Biochemist: Our target is a FAS1 domain-containing protein from Gemmata: MRSSQFTAGVLVALLALAFPARTADTGTIYDTLTARDGHTVLAVAAKEAAEVAALKGTTQYTLFAPLDSAFKKLDDTTIGEIATKKDVVQRLLRSHLVAGRYTVADLKKPDSKELKTVHGNVLKVEDTKDGLLVGGVKIVTADIVCSNGVIHTTDSTLPLPKE

The starting design is a 64-residue minibinder: DVEDYSSVEILIIILFQILAEKTGAKEEAEKLFEELLNNGASPEEIAEKLMEFLRERKKEQEKQ

This is the structural model for those sequences.
């Protein structure tokens, strides 16, 4: 007995197995932030700042994400303000977030020398021999792809706007 | 026990644990946080007391 429908069914099943995981690894910025080690401060700050919905949405963002160790470099007064003042937490998160998707290749283009954050302050982009600087801070791990943008990690916090 | 705390309380714990590691006072800061929380201190009061504690600890280490 010859049946092409049995052969076609097996081929479809094999193709499904061949490509099952390609889209399963890409989460939102928020999903990626919580899944990676070393970003607990920023993930909780996003929740306190009421920004989780934005970071899980469909609007494209670039997040400059300080590692938890980056917060060790802040003075005690600044830590206390971040810990207890919601407006300071919101400024922290929004000053690290840029609308649009900016990979390292995008950041090196001449028309990307300055980035306006969601807070409204400006980050200077400098392509130096020692690496790419954003807001005067070196990127540690670049081009972490998310479904709604990209994350670049840093070993220092970006300048915190006073207002 | 993280699910038992508000986001602001978690932020306080994490940030001051990070700072306390520099002074070797992580366990003492955690104990002070728990004591203040159990006594009904507000998040602002907790942060003030933890900041004062870590500042005094830093001064003591600088004198050694």
């Amino acid at each position: 007995m010859r049946s092409s429908q049995f052969t076609a069914g097996v081929l479809v099943a094999l193709l499904a197995l061949a490509f099952p995981a390609r889209t399963a690894d890409t989460g939102t910025i928020y999903d990626t932030l919580t899944a990676r080690d070393g970003h607990t401060v920023l993930a909780v700050a996003a929740k306190e700042a009421a920004e989780v919905a934005a970071l899980k949405g469909t609007t494209q963002y670039t997040l400059f994400a300080p590692l938890d160790s980056a917060f060790k470099k802040l003075d005690d007064t600044t830590i206390g303000e971040i810990a207890t003042k919601k407006d300071v937490v919101q400024r922290l998160l929004r000053s690290h977030l840029v609308a649009g998707r900016y990979t390292v290749a995008d950041l090196k283009k001449p028309d990307s020398k300055e980035l306006k954050t969601v807070h409204g302050n400006v980050l200077k982009v400098e392509d130096t021999k020692d690496g790419l600087l954003v807001g005067g801070v070196k990127i540690v791990t670049a081009d972490i792809v998310c479904s709604n943008g990209v994350i670049h990690t840093t070993d220092s916090t970006l300048p915190l706007p006073k207002e | 026990d993280v699910e038992d705390y508000s986001s602001v309380e978690i932020l306080i714990i994490i940030l001051f644990q990070i700072l306390a590691e520099k002074t070797g006072a992580k366990e003492e800061a955690e104990k002070l946080f728990e004591e203040l929380l159990n006594n009904g201190a507000s998040p602002e009061e907790i942060a003030e007391k933890l900041m004062e504690f870590l500042r005094e600890r830093k001064k003591e280490q600088e004198k050694q």

How does it sit?

Structural biologist: Its first helix lies across the target's helices. The binder's Ile10, Leu11, Ile12, Leu15 and Leu19 cover a greasy patch formed by the target's Val41, Val44, Ala45, Ile79, Ile82 and Ala83. At one end, binder Ser7 hydrogen-bonds to target Glu48; at the other, binder Ile18, Glu21 and Lys22 gather around target Lys72. All structures and binding outcomes here are computed, and none has been measured.

Biochemist: Is the binder weaker or stronger with Leu11→Ile, Leu15→Phe, Ala47→Lys and Met51→Gln?

Structural biologist: Predicted weaker, with no reliable placement on the target. Leu11 and Leu15 normally fill the greasy patch, while Ala47 and Met51, on the third helix, only graze the target. Reshaping both leucines may spoil the fit, but no single replacement can be blamed.

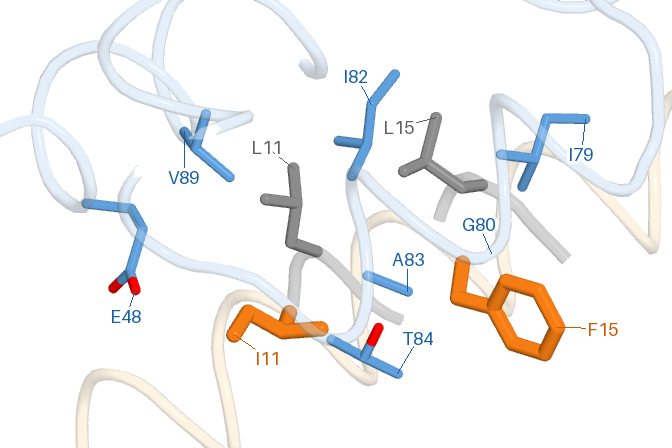
Leu11→Ile and Leu15→Phe near target Ile79, Ile82, Ala83 and Val89, with old side chains gray, new ones orange and target residues blue. The close-ups each come from a single predicted structure, whose polar contacts are dashed; the description keeps to bonds found in a majority of the models.

Biochemist: Does Lys22→Arg leave binding intact?

Structural biologist: Yes, and the predicted improvement is large. Lysine hydrogen-bonds to the backbone of target Lys72. Arginine keeps that bond, adds one to the backbone of target Leu74 and forms a salt bridge with target Asp76, probably because its broad guanidinium group can serve several partners at once. Binder Phe16 and Ile18 also gain packing. This design becomes the current lead.

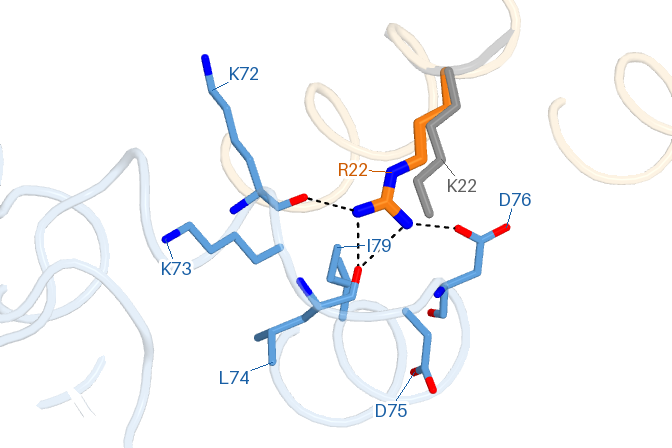
Lys22→Arg beside target Lys72, Leu74 and Asp76.

Biochemist: If the current lead acquires Leu15→Asp, which way does binding move?

Structural biologist: Sharply downward, most likely. Leucine nestles among target Val41, Ile79, Ile82 and Ala83, whereas the aspartate design finds no convincing pose. Burying a charge in that greasy setting is presumably too costly.

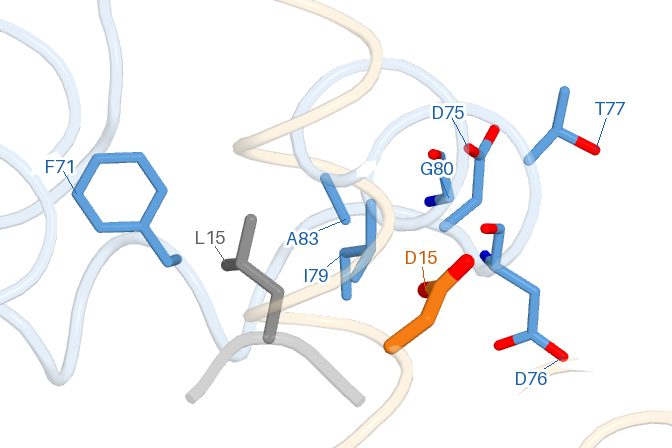
Leu15→Asp near target Phe71, Ile79 and Ala83.

Biochemist: How would you categorise Lys58→Tyr: affinity-enhancing, reducing or neutral?

Structural biologist: Strongly affinity-reducing, by prediction. Lys58 reaches from the third helix to form a salt bridge with target Asp76. Tyrosine cannot supply that charge, which may be why no dependable pose emerges.

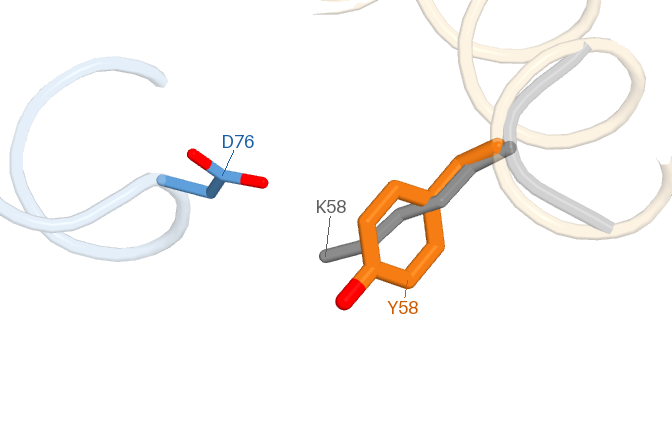
Lys58→Tyr near target Asp76.

Biochemist: What is the verdict on Val8→Asp, Ile14→Ser, Ala47→Leu and Lys58→Arg: tighter, looser or the same?

Structural biologist: Much looser, as modelled. Val8 rests against target Glu48; Asp8 makes a backbone hydrogen bond there but brings negative charges together. Ser14 only brushes target Val41, and binder Phe16 loses its packing. Leu47 settles against target Thr84 and Arg58 keeps the salt bridge, so repulsion is a plausible cause, though untested alone.

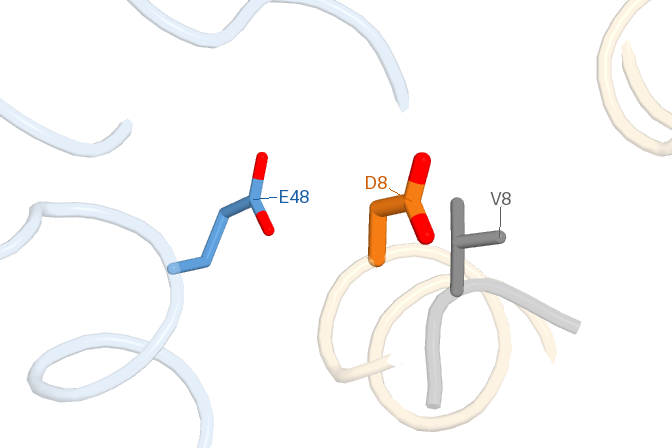
Val8→Asp beside target Glu48.

Biochemist: Weaker or stronger with Ile10→Ala?

Structural biologist: Stronger, the prediction says. Isoleucine presses on target Val44, which alanine hardly reaches. However, binder Ile14 now packs against target Thr40 and Val41, and the backbone of binder Val8 hydrogen-bonds to target Glu48. Removing bulk seems to let the helix seat better. This is now the current lead.

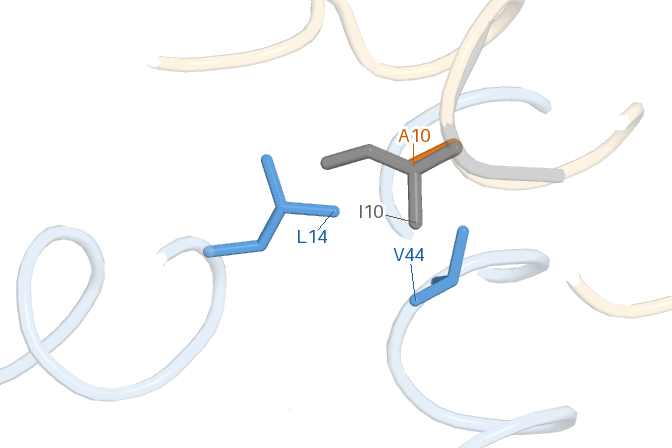
Ile10→Ala near target Val44 and the target's Leu14.

Biochemist: Does binding survive Ile14→Leu?

Structural biologist: Yes, it is predicted to be essentially untouched. Leucine keeps target Thr40 and Val41 and adds Val44, while the pose shifts and binder Leu15 reaches target Phe71. The extra contacts bring no clear benefit, so the current lead keeps isoleucine.

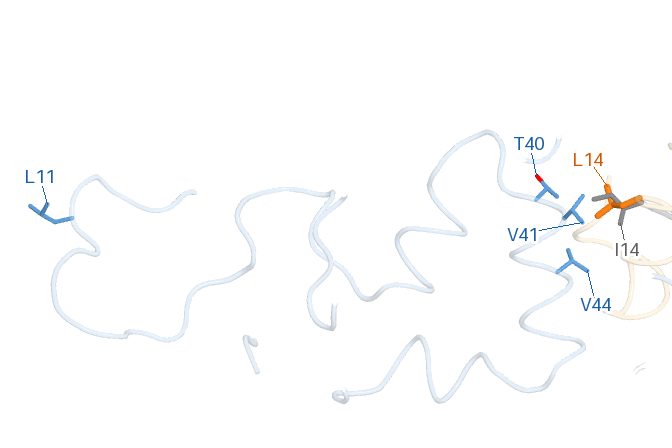
Ile14→Leu beside target Thr40, Val41 and Val44.

Biochemist: Suppose the current lead takes Leu19→Phe. Where does binding go?

Structural biologist: Far downward, in the model. Leucine lies against target Asp76 and Ile79, but phenylalanine keeps only Asp76. The flat, rigid ring apparently cannot reproduce leucine's fit against the hydrophobic partner.

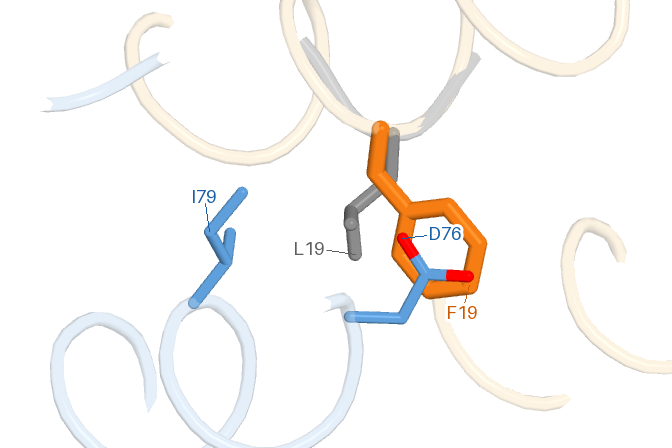
Leu19→Phe beside target Asp76 and Ile79.

Biochemist: Which category does Lys58→Asn fall into?

Structural biologist: Affinity-reducing, by a wide predicted margin. The salt bridge with target Asp76 gives way to a glancing contact, and the pose shifts. Asparagine and tyrosine differ greatly in size but are both uncharged, which suggests that the positive charge matters.

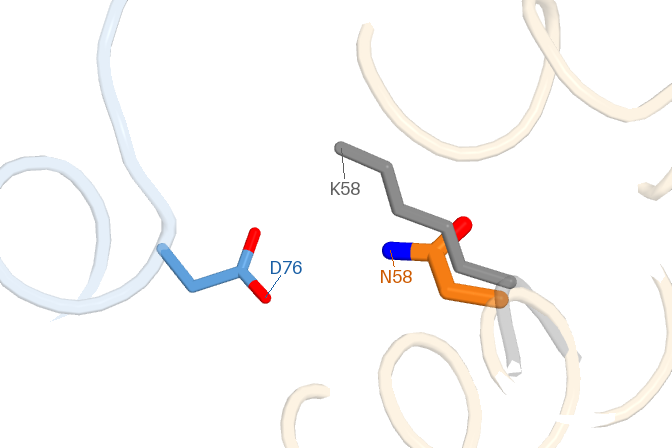
Lys58→Asn near target Asp76.

Biochemist: Tighter, looser or the same with Glu30→Ile?

Structural biologist: Computed to be about the same. Glu30, on the second helix, leans on target Phe6, while isoleucine makes no consistent contact. That peripheral touch appears dispensable, and the current lead stands.

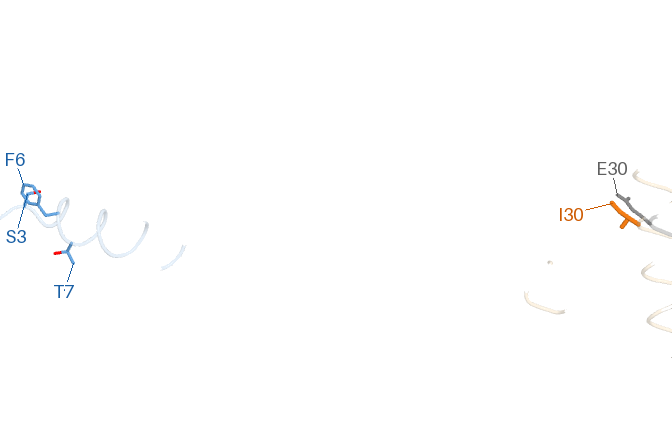
Glu30→Ile near target Ser3, Phe6 and Thr7.

Biochemist: Is it weaker or stronger with Leu11→Phe, Leu15→Gln, Leu19→Phe and Ala47→Ser?

Structural biologist: Predicted far weaker, without a trustworthy pose. All three leucines pack on the greasy patch, whereas Ala47 just skims target Thr84. Phe19 already fares badly alone, and a ring at position 11 or a polar amide at 15 could add to the damage.

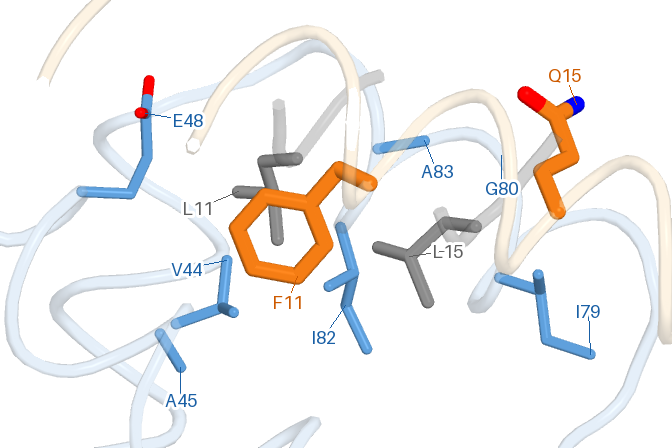
Leu11→Phe and Leu15→Gln near target Val44, Ala45, Ile79, Ile82 and Ala83.

Biochemist: Does Ile12→Thr leave binding intact?

Structural biologist: No, it severely impairs predicted binding. Either side chain only grazes target Ala83, so the local contact doesn't explain it. The pose shifts, and although binder Met51 gains target Gly80, Ser7 loses its hold on target Lys47 and Glu48, and Val8 loses its backbone hydrogen bond. Isoleucine may help position the helix.

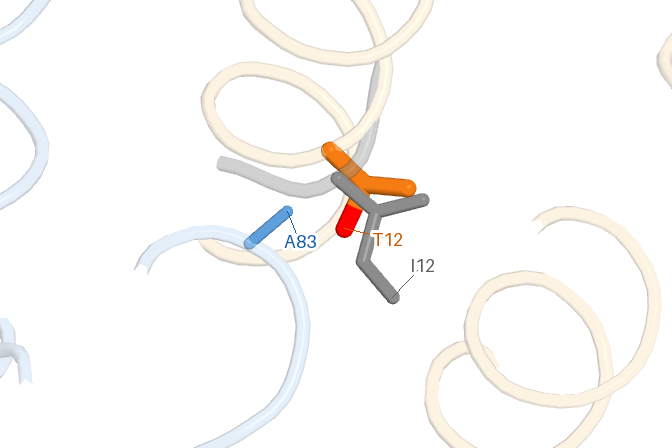
Ile12→Thr beside target Ala83.

Biochemist: If the current lead picks up Phe16→Tyr, Gln17→Glu and Lys59→Arg, which way does binding move?

Structural biologist: Probably nowhere; the prediction stays flat. Tyr16 keeps phenylalanine's contact with target Ala83 but not Thr84, and binder Ile14 slips off target Thr40. Positions 17 and 59 have no lasting target contact before or after. None of these is carried forward.

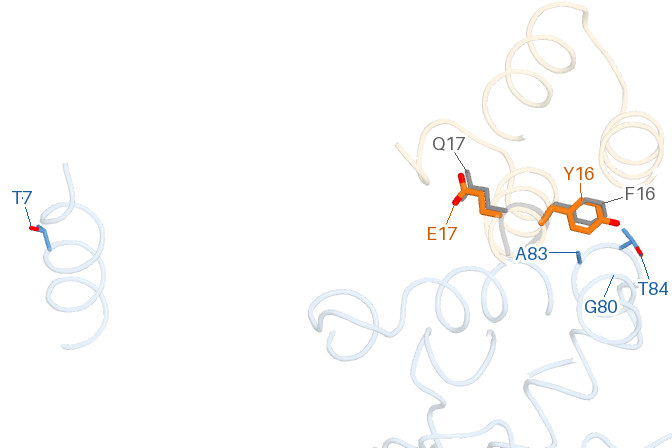
Phe16→Tyr and Gln17→Glu, shown with target Gly80, Ala83 and Thr84.

Biochemist: How do you categorise Asp1→Ser, Ile14→Leu and Leu15→Met together?

Structural biologist: Affinity-enhancing, as computed. Met15 keeps all of leucine's partners and adds target Phe71, while Leu14 adds target Val44. The pose shifts, and binder Leu11 trades target Ala45 and Ala83 for Ile82. Position 1 stays clear of the target. Flexible methionine may suit the pocket, but Leu14 alone brings similar contacts without a gain, so the credit belongs to the combination. It becomes the current lead.

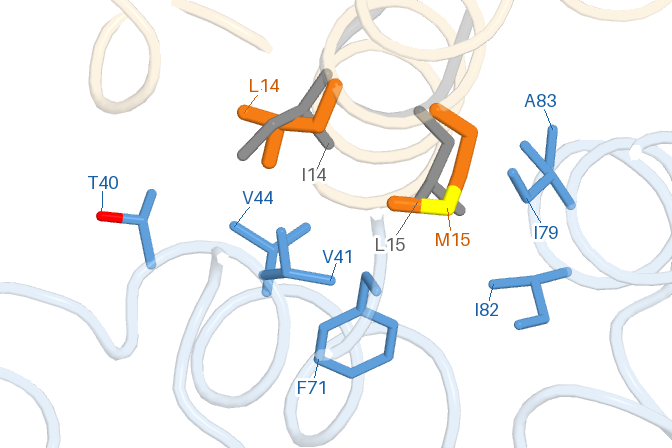
Leu15→Met and Ile14→Leu among target Thr40, Val41, Val44, Phe71, Ile79 and Ile82.

Biochemist: Your verdict on Val8→Ala?

Structural biologist: The same predicted binding. Alanine gives up valine's packing against target Glu48 but retains the backbone hydrogen bond, which needs no particular side chain. The current lead keeps valine.

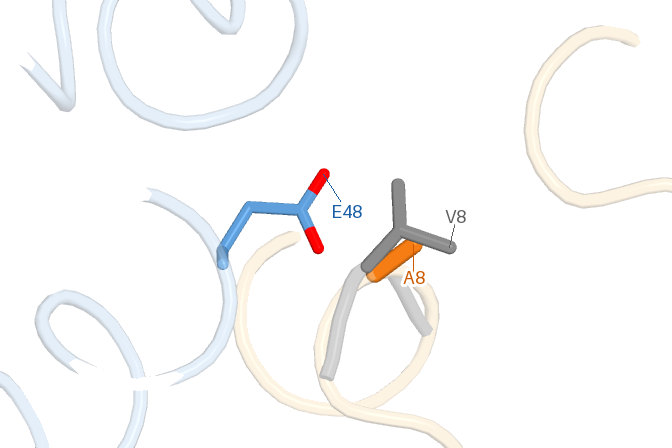
Val8→Ala beside target Glu48.

Biochemist: Weaker or stronger with Leu11→Arg, Phe16→Pro, Ile18→Met and Arg22→Lys?

Structural biologist: Much weaker by prediction, with no credible pose. Arg11 puts a charge where leucine meets target Val44, Ile82 and Val89. Proline removes the ring from target Ala83 and tends to break helices. Met18 alters a side chain lying against target Phe71, Lys72 and Ile79, and Lys22 undoes an earlier gain. Their shares cannot be separated.

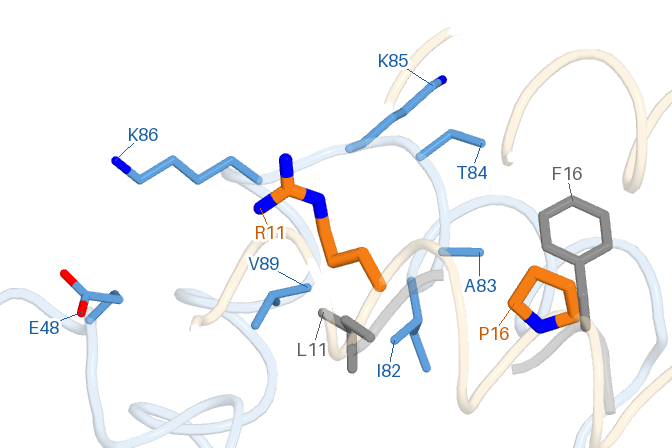
Leu11→Arg and Phe16→Pro near target Glu48, Ile82, Ala83 and Val89.

Biochemist: Is binding preserved with Val2→Leu, Val8→Ala, Ala29→Val and Leu37→Val?

Structural biologist: Yes, and it is expected to improve. Leu2 touches target Thr40 more lightly than valine does, Ala8 keeps the backbone bond to target Glu48, and positions 29 and 37, on the second helix, make no steady contact either way. Binder Leu11 regains target Ala45. Ala8 is neutral alone, and the contacts don't clearly explain the gain. All four are carried forward.

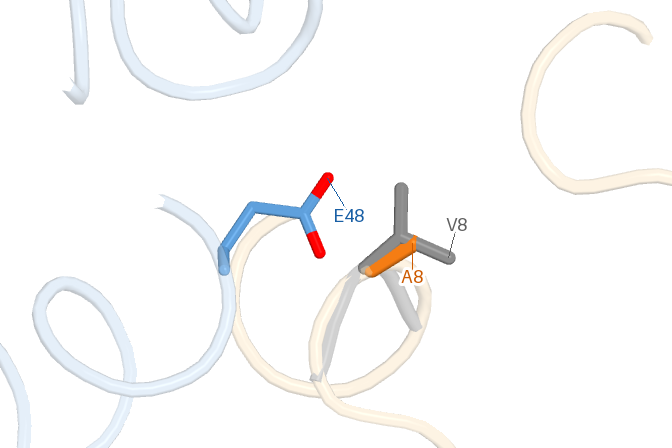
Val8→Ala next to target Glu48.

Biochemist: Which design is best overall?

Structural biologist: That one, which has a confidently modelled interface and is predicted to bind far better than the start: SLEDYSSAEALIILMFQILAERTGAKEEVEKLFEELVNNGASPEEIAEKLMEFLRERKKEQEKQ

It carries Asp1→Ser, Val2→Leu, Val8→Ala, Ile10→Ala, Ile14→Leu, Leu15→Met, Lys22→Arg, Ala29→Val and Leu37→Val.

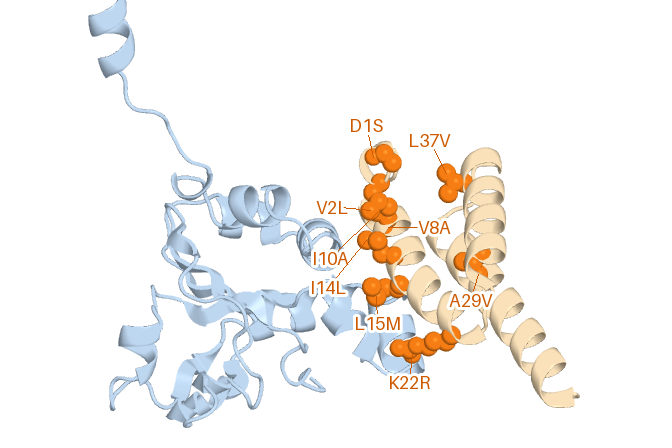
The final complex, with the target pale blue, the binder pale orange and side chains that differ from the start as orange spheres.

Biochemist: So what does this target want from a binder?

Structural biologist: The predictions favor a helix with a nonpolar, non-aromatic core against the greasy patch: leucine at binder positions 11 and 19, leucine or isoleucine at 14, methionine or leucine at 15, and isoleucine at 12 and 18. Position 10 does better with little bulk, and 16 accepts phenylalanine or tyrosine.

Polar anchors flank that core. At one end, binder Ser7 and the backbone at position 8 hydrogen-bond to target Glu48. At the other, the predictions favor arginine at binder position 22, engaging the target's backbone and Asp76, and a positive charge at 58.

They disfavor aspartate at 15, phenylalanine at 19, threonine at 12 and uncharged residues at 58. An acid at 8, arginine at 11 and proline at 16 also look risky, though they appear only alongside other replacements.